Student: The target is the ribosomal protein bS18 alanine N-acetyltransferase from Loigolactobacillus: MKIWQPEKTLLIAQAETLAATCYHLAMAGYRDGSPWSVATFTSNLQAAQQHYLFLKQGDTLCGFLSYSQVLDEIEITNIVVAPAWQQQGWAWFLWQEWLASLPSAQLFLEVRASNTPAYQLYQKLGFTVIGRRKAYYQVPVEDAILMKKEWKVQ

The starting design is a 91-residue minibinder: MSRLERLKRRIRAIADALERFLPPPEAYNRNITDPEELYEAVYDHIAARLKERAREEGVGEEYDEEVEEYALLVLMRLARKYGLRPHPRAA

Structure prediction before any mutation:
């Protein structure tokens, strides 16, 4: 298992193929299915501020973390690991490798209020609550907890 | 501090000040129901206002790329504050 972080030119060139893969991983890996359509992933992969890291084993993509970055602020947009690889430390590995790749920045994320395991993981990663957004998620309708972490390169 | 660093600090200060005076997303166009269209309209407004303010403070058109990057930052902050996102994000 290794990290693959394609450059924007490659993401754009392979956007439709990668979007289908991201959608499939999200449908399988999230409890409530994919939050985004294939078309939404396609557009997001092409966006200049958006970056993708993949877990890769051989030719198979096993999970990903995506984020947007503008100046010194970064927002995590998706993180998912395929069911076959869940609960084996690969999400933690993906987080650690990602953080090590970043410049100093403020990091932001949103998580379903009912997702206690993810919330507890983010607290262990040093995120703190900064707000709550009512009815942010659909299917089912649910609040988001907004969290923030300050990241400084040593 | 270099001249470039001072300029970028000025642009950021203008952006921070502008952010405090921006209306909620509903005020931009009451006829816009498409979330992506609304997102773009809000960006266009922020970018236009930030360029206008930059000109008033002596920042010329040659720095529009830098100004637009700070407009994106303001958009990100506003989107976070009001949930102005075309698609919910999952973590």
């Amino acid at each position: 298992m290794k990290i693959w972080q394609p450059e924007k030119t490659l993401l754009i060139a392979q956007a439709e193929t990668l979007a289908a893969t991201c959608y499939h991983l999200a449908m399988a890996g999230y409890r409530d299915g994919s939050p985004w359509s294939v078309a939404t992933f396609t557009s997001n992969l092409q966006a200049a501020q958006q970056h993708y890291l993949f877990l890769k084993q051989g030719d198979t993509l096993c999970g990903f973390l995506s984020y947007s970055q503008v100046l010194d602020e970064i927002e995590i947009t998706n993180i998912v690991v395929a069911p076959a690889w869940q609960q084996q430390g690969w999400a933690w590995f993906l987080w650690q490798e990602w953080l090590a790749s970043l410049p100093s920045a403020q990091l932001f994320l949103e998580v379903r209020a009912s997702n206690t395991p993810a919330y507890q993981l983010y607290q262990k990663l040093g995120f703190t609550v900064i707000g709550r957004r009512k009815a942010y998620y659909q299917v089912p309708v649910e609040d988001a907890i907004l969290m923030k972490k300050e990241w400084k390169v040593q | 501090m270099s001249r470039l660093e001072r300029l970028k600090r000025r642009i950021r200060a203008i952006a921070d000040a502008l952010e405090r005076f921006l209306p909620p997303p509903e005020a931009y166009n009451r006829n816009i129901t498409d979330p992506e269209e609304l997102y773009e309209a809000v960006y266009d407004h922020i970018a236009a206002r930030l360029k206008e303010r930059a000109r008033e403070e002596g920042v010329g058109e040659e720095y529009d790329e830098e100004v637009e990057e700070y407009a994106l930052l303001v958009l990100m902050r506003l989107a976070r504050k009001y949930g102005l996102r075309p698609h919910p994000r999952a973590a």

How does it sit on the target?

Tutor: Every structure and binding effect here is a computed prediction, not an experimental finding. On the binder's third helix, Glu69, Tyr70, Leu72, Leu73 and Met76 cover target Val70 and Leu71, while Arg77 and Arg80 pair with the acidic patch of target Glu73 and Glu75. In the binder's tail, Arg85 pairs with target Glu75 and Glu110, and His87 touches target Thr40. From the first helix, Arg12 reaches target Asp72.

Student: Does histidine in place of binder Arg80 sacrifice binding strength?

Tutor: Yes, predicted strength falls sharply. Arg80 bridges target Glu73 and Glu75 and rests against Phe108. The variant has no reliable pose, but a shorter, mostly neutral histidine probably cannot keep those salt bridges.

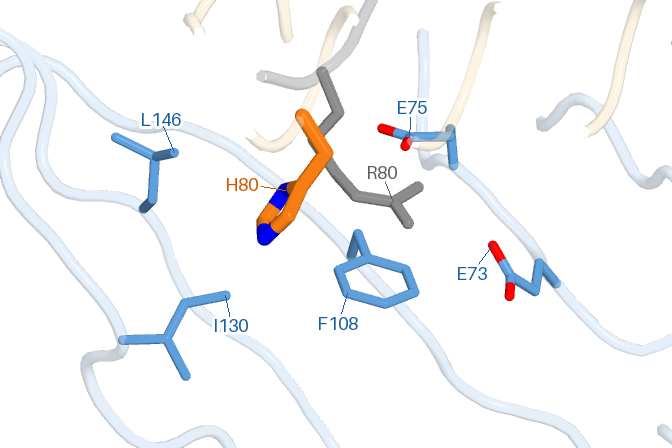
Histidine (orange) in place of Arg80 (gray), with target Glu73, Glu75 and Phe108 in blue. Throughout, dashed lines are the polar contacts of just the one model drawn; the text follows the consensus of the predictions, so the two can differ.

Student: Is isoleucine in place of Arg77 an improvement?

Tutor: No, a large predicted regression, with no dependable pose. Isoleucine has no charge to replace the salt bridge to target Glu73, which is the likely cause.

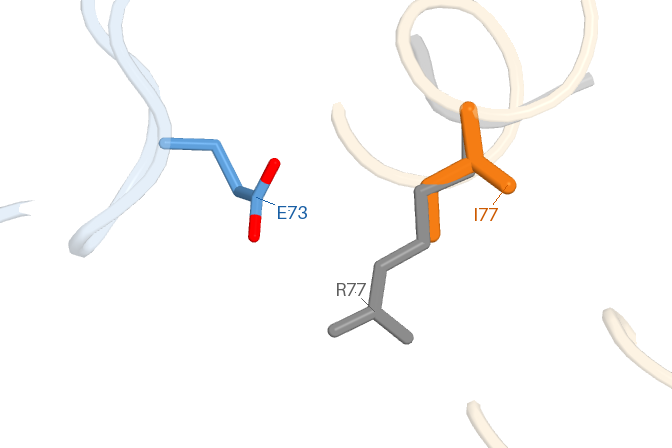
Isoleucine in place of Arg77, beside target Glu73.

Student: Would a variant with arginine in place of Met76 and phenylalanine in place of Leu84 bind less well?

Tutor: No, it is predicted to bind better, and becomes the parent sequence for further mutations. Like methionine, Arg76 lies against target Val70, but it adds a hydrogen bond to Ser68 and a salt bridge to Glu75. Position 84 makes no lasting contact either way, so arginine is the more obvious explanation, though neither mutation is tested alone.

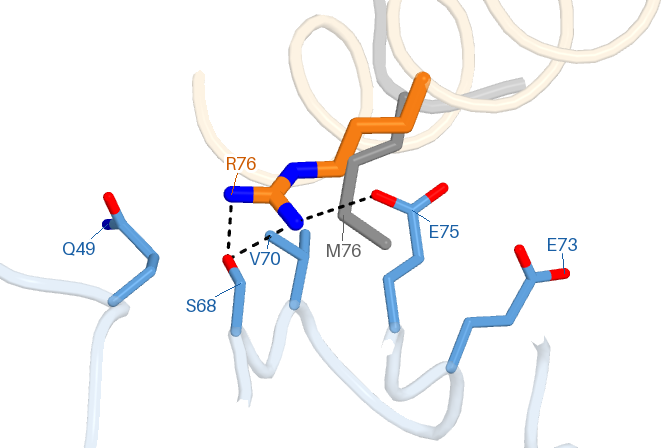
Arginine in place of Met76, with target Ser68, Val70 and Glu75.

Student: Do glycine in place of Leu72 and proline in place of Lys81 sacrifice strength?

Tutor: Yes, the predicted loss is large, and the pose is uncertain. Leu72 normally touches target Gln49 and Val70, and the Lys81 backbone hydrogen-bonds to target Arg133. Glycine removes a packing side chain, and both new residues tend to disrupt helices, so either could be responsible.

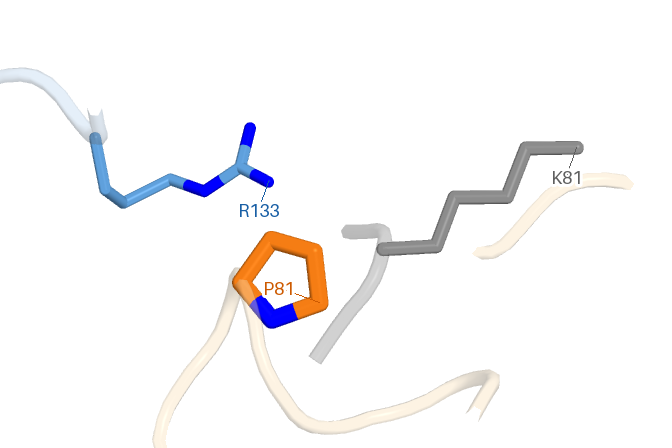
Proline in place of Lys81, laid onto the parent's pose beside target Arg133.

Student: Do tyrosine in place of Leu73 and valine in place of Ala91 improve binding?

Tutor: No, predicted binding is neither better nor worse, so neither is kept. Tyrosine touches target Val70, Leu71 and Glu73, as leucine does. Valine reaches beyond target Tyr122 to Ile76, Ile79 and Leu109, and binder Arg89 gains a salt bridge to target Glu110, yet these additions bring no net benefit.

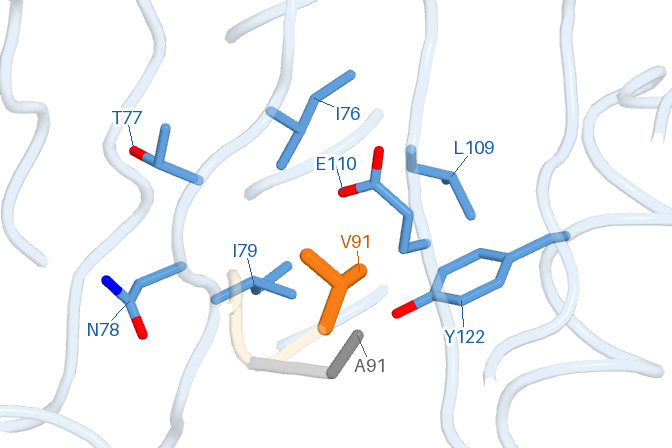
Valine in place of Ala91, among target Ile76, Ile79, Leu109 and Tyr122.

Student: Would the variant with threonine in place of Arg80 bind less well than the parent sequence?

Tutor: Yes, less well, as modelled. The backbone bond to target Arg133 survives, but the bridges to Glu73 and Glu75 and the Phe108 contact go. Binder Arg77 also loses its packing against target Glu73, and target Glu110 switches from binder Arg85 to Arg89. As with histidine, reach and charge seem to be missing.

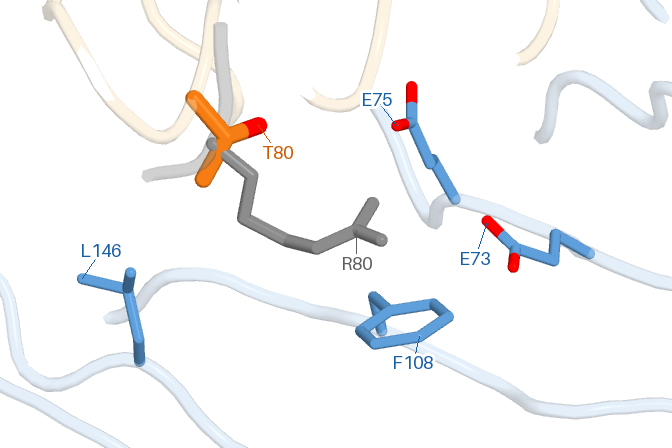
Threonine in place of Arg80, with target Glu73, Glu75 and Phe108.

Student: Does lysine in place of Arg77 cost binding strength?

Tutor: Yes, predicted strength drops. Lysine keeps the salt bridge to target Glu73 but no longer lies against that residue. Charge alone appears insufficient, and arginine's broad, flat guanidinium group may supply the fit.

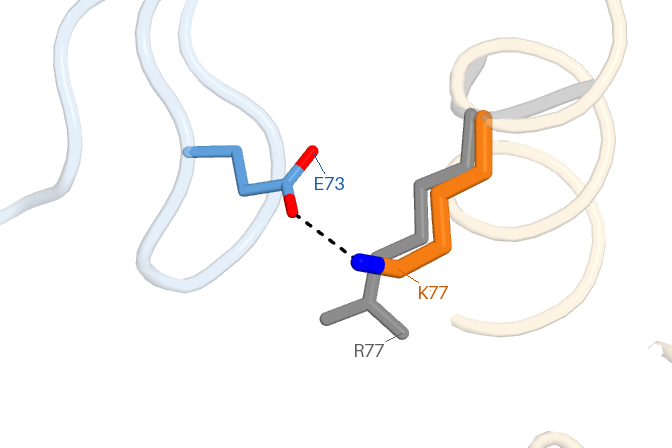
Lysine in place of Arg77, beside target Glu73.

Student: Is the variant with tryptophan in place of Tyr70 and isoleucine in place of Leu73 an improvement?

Tutor: No, a predicted regression. Both positions keep their partners around target Leu71, but binder Arg12 loses its bridge to target Asp72, and binder Arg77 its packing against target Glu73. The bulkier ring or the beta-branched isoleucine may shift the helix, but their effects cannot be separated.

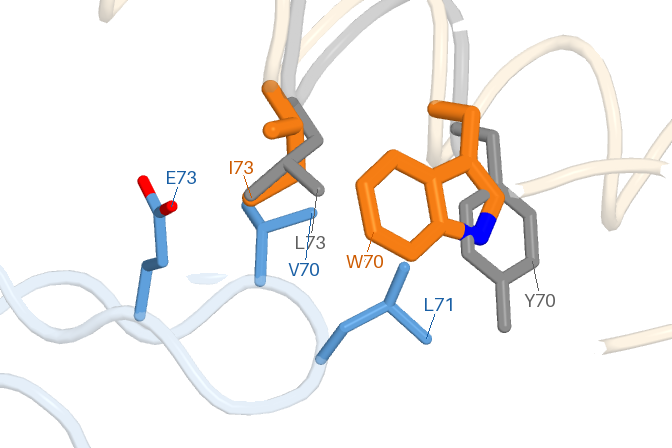
Tryptophan in place of Tyr70 and isoleucine in place of Leu73, with target Val70, Leu71 and Glu73.

Student: Would the design bind less well with aspartate in place of Glu69?

Tutor: No, it is expected to bind about as well, and the parent sequence stands. The shorter acid still touches target Leu71, so the extra length seems unimportant.

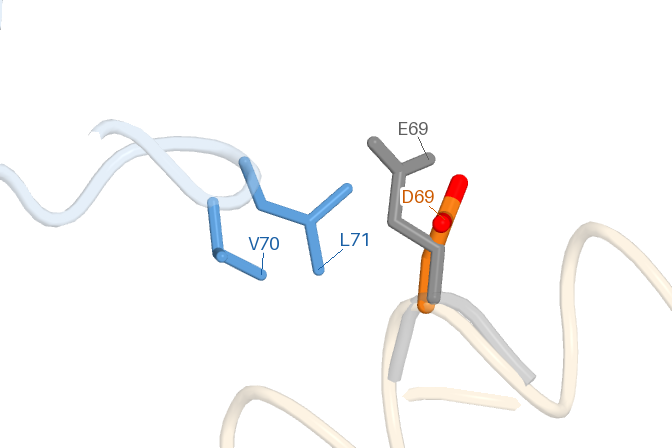
Aspartate in place of Glu69, near target Val70 and Leu71.

Student: Does glycine in place of Lys81 sacrifice strength?

Tutor: Yes, computed binding weakens. The backbone bond to target Arg133 remains, so the contacts don't explain it. Glycine may loosen the helix, which would also fit the earlier variant carrying proline here.

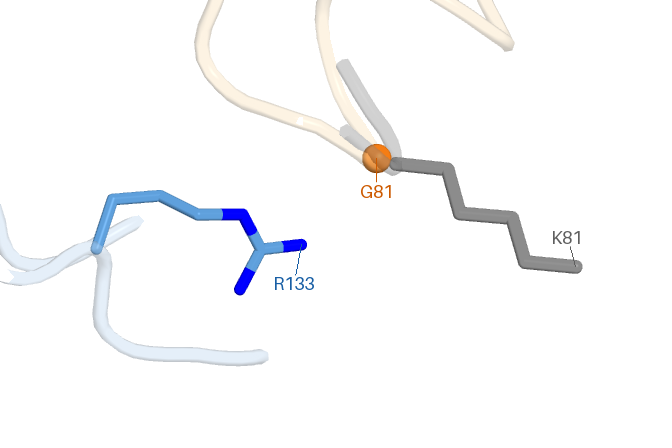
Glycine in place of Lys81, beside target Arg133.

Student: Does glutamate in place of Ala90 represent an improvement?

Tutor: Yes, a predicted improvement, and it joins the parent sequence. Alanine touches target Tyr30 and Pro35 and bonds backbone to backbone with Thr77. Glutamate gives up Pro35 but adds a salt bridge to target Arg112, packing against Arg112 and Tyr137, and backbone bonds to Tyr30 and Ile79. The charge pair plausibly anchors the tail.

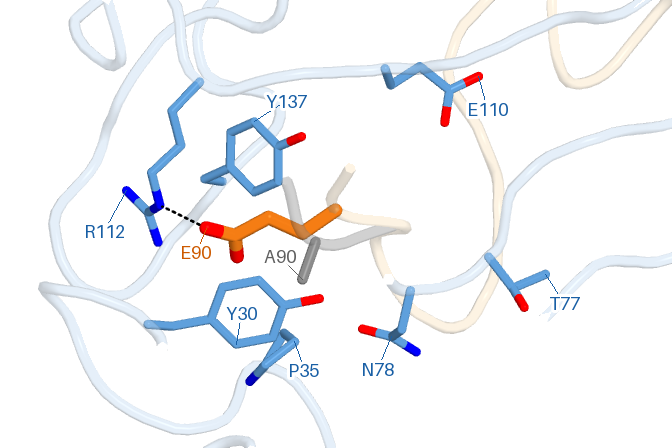
Glutamate in place of Ala90, among target Tyr30, Thr77, Arg112 and Tyr137.

Student: Would a variant with glutamine in place of Arg80 and aspartate in place of Glu90 bind less well?

Tutor: Yes, far less well, by prediction. Glutamine retains only the backbone bond to target Arg133, and binder Arg77 again loses packing. Aspartate keeps the bridge to target Arg112, but rests against Pro35 instead of that arginine. Earlier variants make position 80 the suspect, though aspartate may contribute.

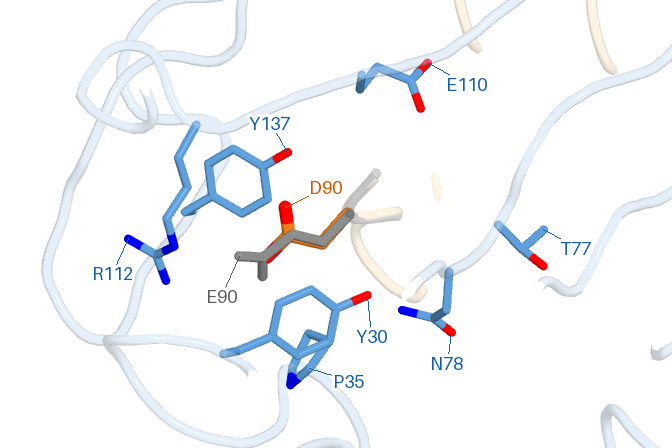
Aspartate in place of Glu90, among target Tyr30, Pro35, Arg112 and Tyr137.

Student: Does glutamate in place of Phe21 give up strength?

Tutor: No, predicted strength improves, and the mutation is carried forward. Neither residue at this first-helix position holds a contact with the target, so the interface offers no explanation. An effect on the binder's own fold or charge is possible.

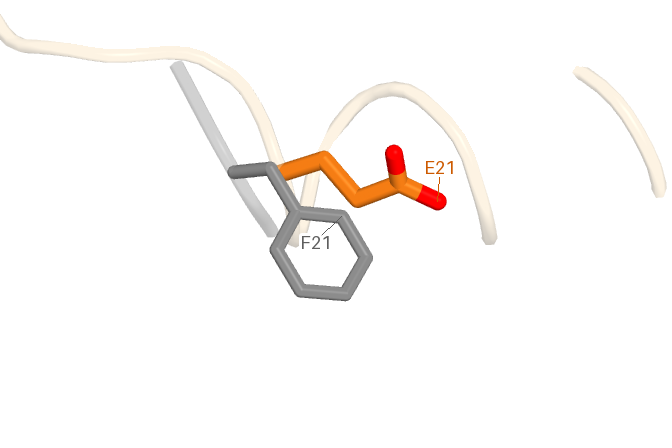
Glutamate in place of Phe21, with no target residue close enough to draw.

Student: Is glutamine in place of binder Glu40 an improvement?

Tutor: No, modelled binding is about the same, so glutamate stays. This second-helix position has no stable target contact before or after, which may be why its charge matters little.

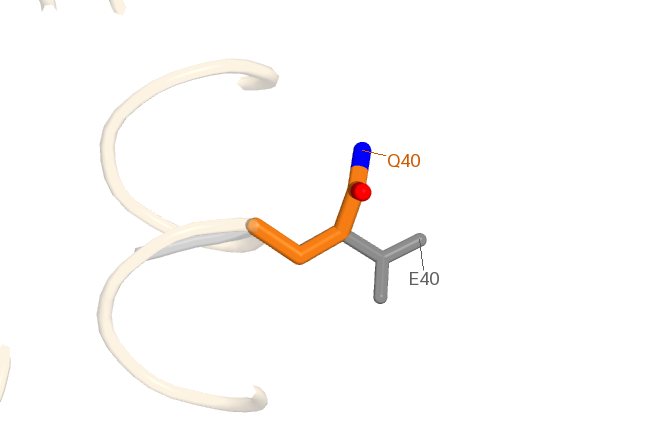
Glutamine in place of Glu40, with no target residue nearby.

Student: Would glutamate in place of Ala27 and aspartate in place of Asn29 make it bind less well?

Tutor: No, it is predicted to bind about as well, and neither is adopted. Neither loop position engages the target consistently, with or without the added charge.

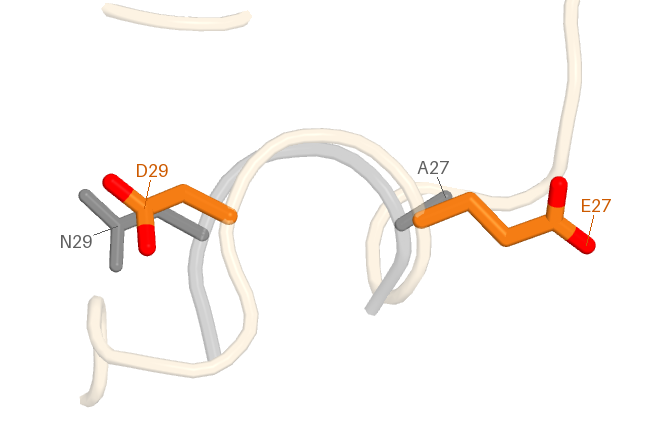
Glutamate in place of Ala27 and aspartate in place of Asn29, with no target residue nearby.

Student: Does glutamate in place of both Ala27 and Tyr39 sacrifice strength?

Tutor: No, predicted strength is preserved, and the parent sequence is unchanged. Neither position has a regular target partner. Elsewhere, binder Arg85 gains contact with target Tyr136, while binder Arg76 loses its packing against target Ser68 and its bond to that backbone, changes that may offset each other.

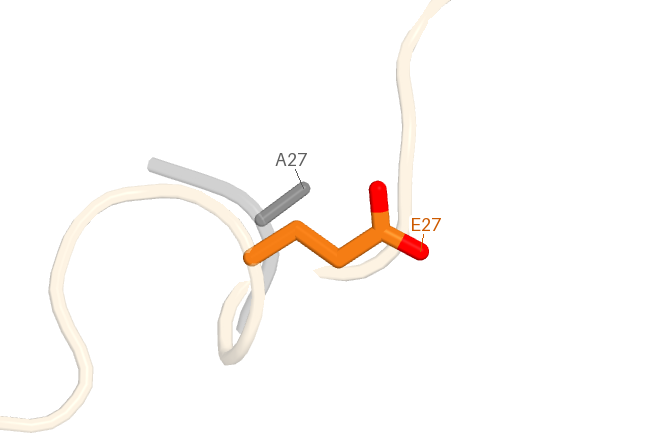
Glutamate in place of Ala27, with no target residue in view.

Student: Does phenylalanine in place of Leu73 improve binding?

Tutor: No, computed binding is neither better nor worse, so leucine stays. The ring touches the same target Val70, Leu71 and Glu73. As with tyrosine, an aromatic seems tolerated without adding anything.

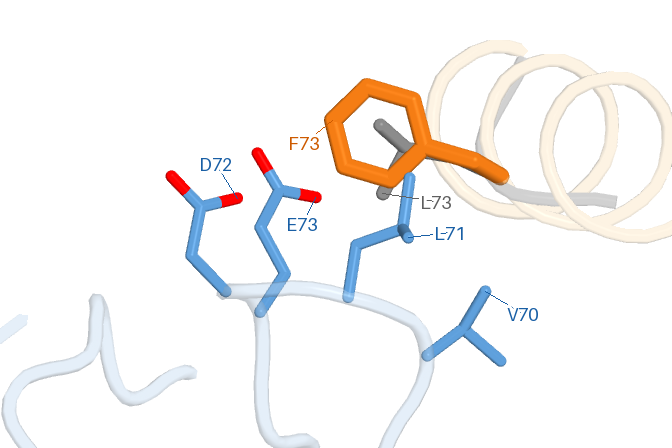
Phenylalanine in place of Leu73, with target Val70, Leu71 and Glu73.

Student: Which design comes out best overall?

Tutor: The one carrying Glu21, Arg76, Phe84 and Glu90, which has a confidently modelled interface and is predicted to bind far better than the start: MSRLERLKRRIRAIADALERELPPPEAYNRNITDPEELYEAVYDHIAARLKERAREEGVGEEYDEEVEEYALLVLRRLARKYGFRPHPREA

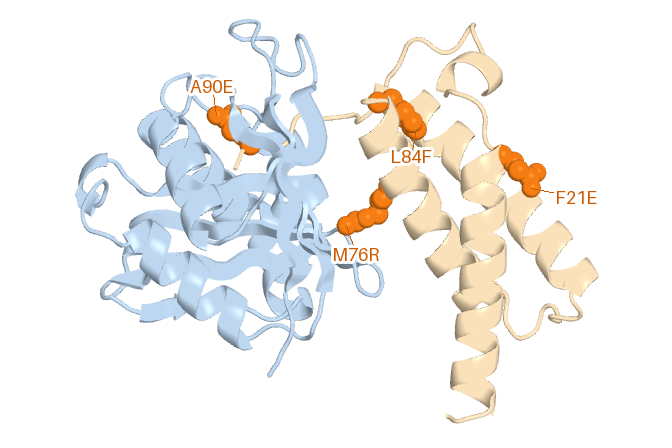
The final complex, with the target pale blue, the binder pale orange and the side chains that differ from the start as orange spheres.

Student: What does this target want from a binder?

Tutor: The predictions favor arginines at binder positions 76, 77 and 80, facing target Glu73 and Glu75, although Arg76 is only tested alongside Phe84. Beside them, they favor nonpolar cover for target Val70 and Leu71, supplied by binder Tyr70, Leu72 and a leucine or aromatic at 73, with either acid at 69. In the tail, they favor glutamate at 90, paired with target Arg112 amid backbone hydrogen bonds. Away from the interface, glutamate at 21 helps for unclear reasons.

They disfavor replacing Arg77, even with lysine, putting shorter neutral residues at 80, combining tryptophan at 70 with isoleucine at 73, and introducing glycine or proline at the tested positions of the third helix.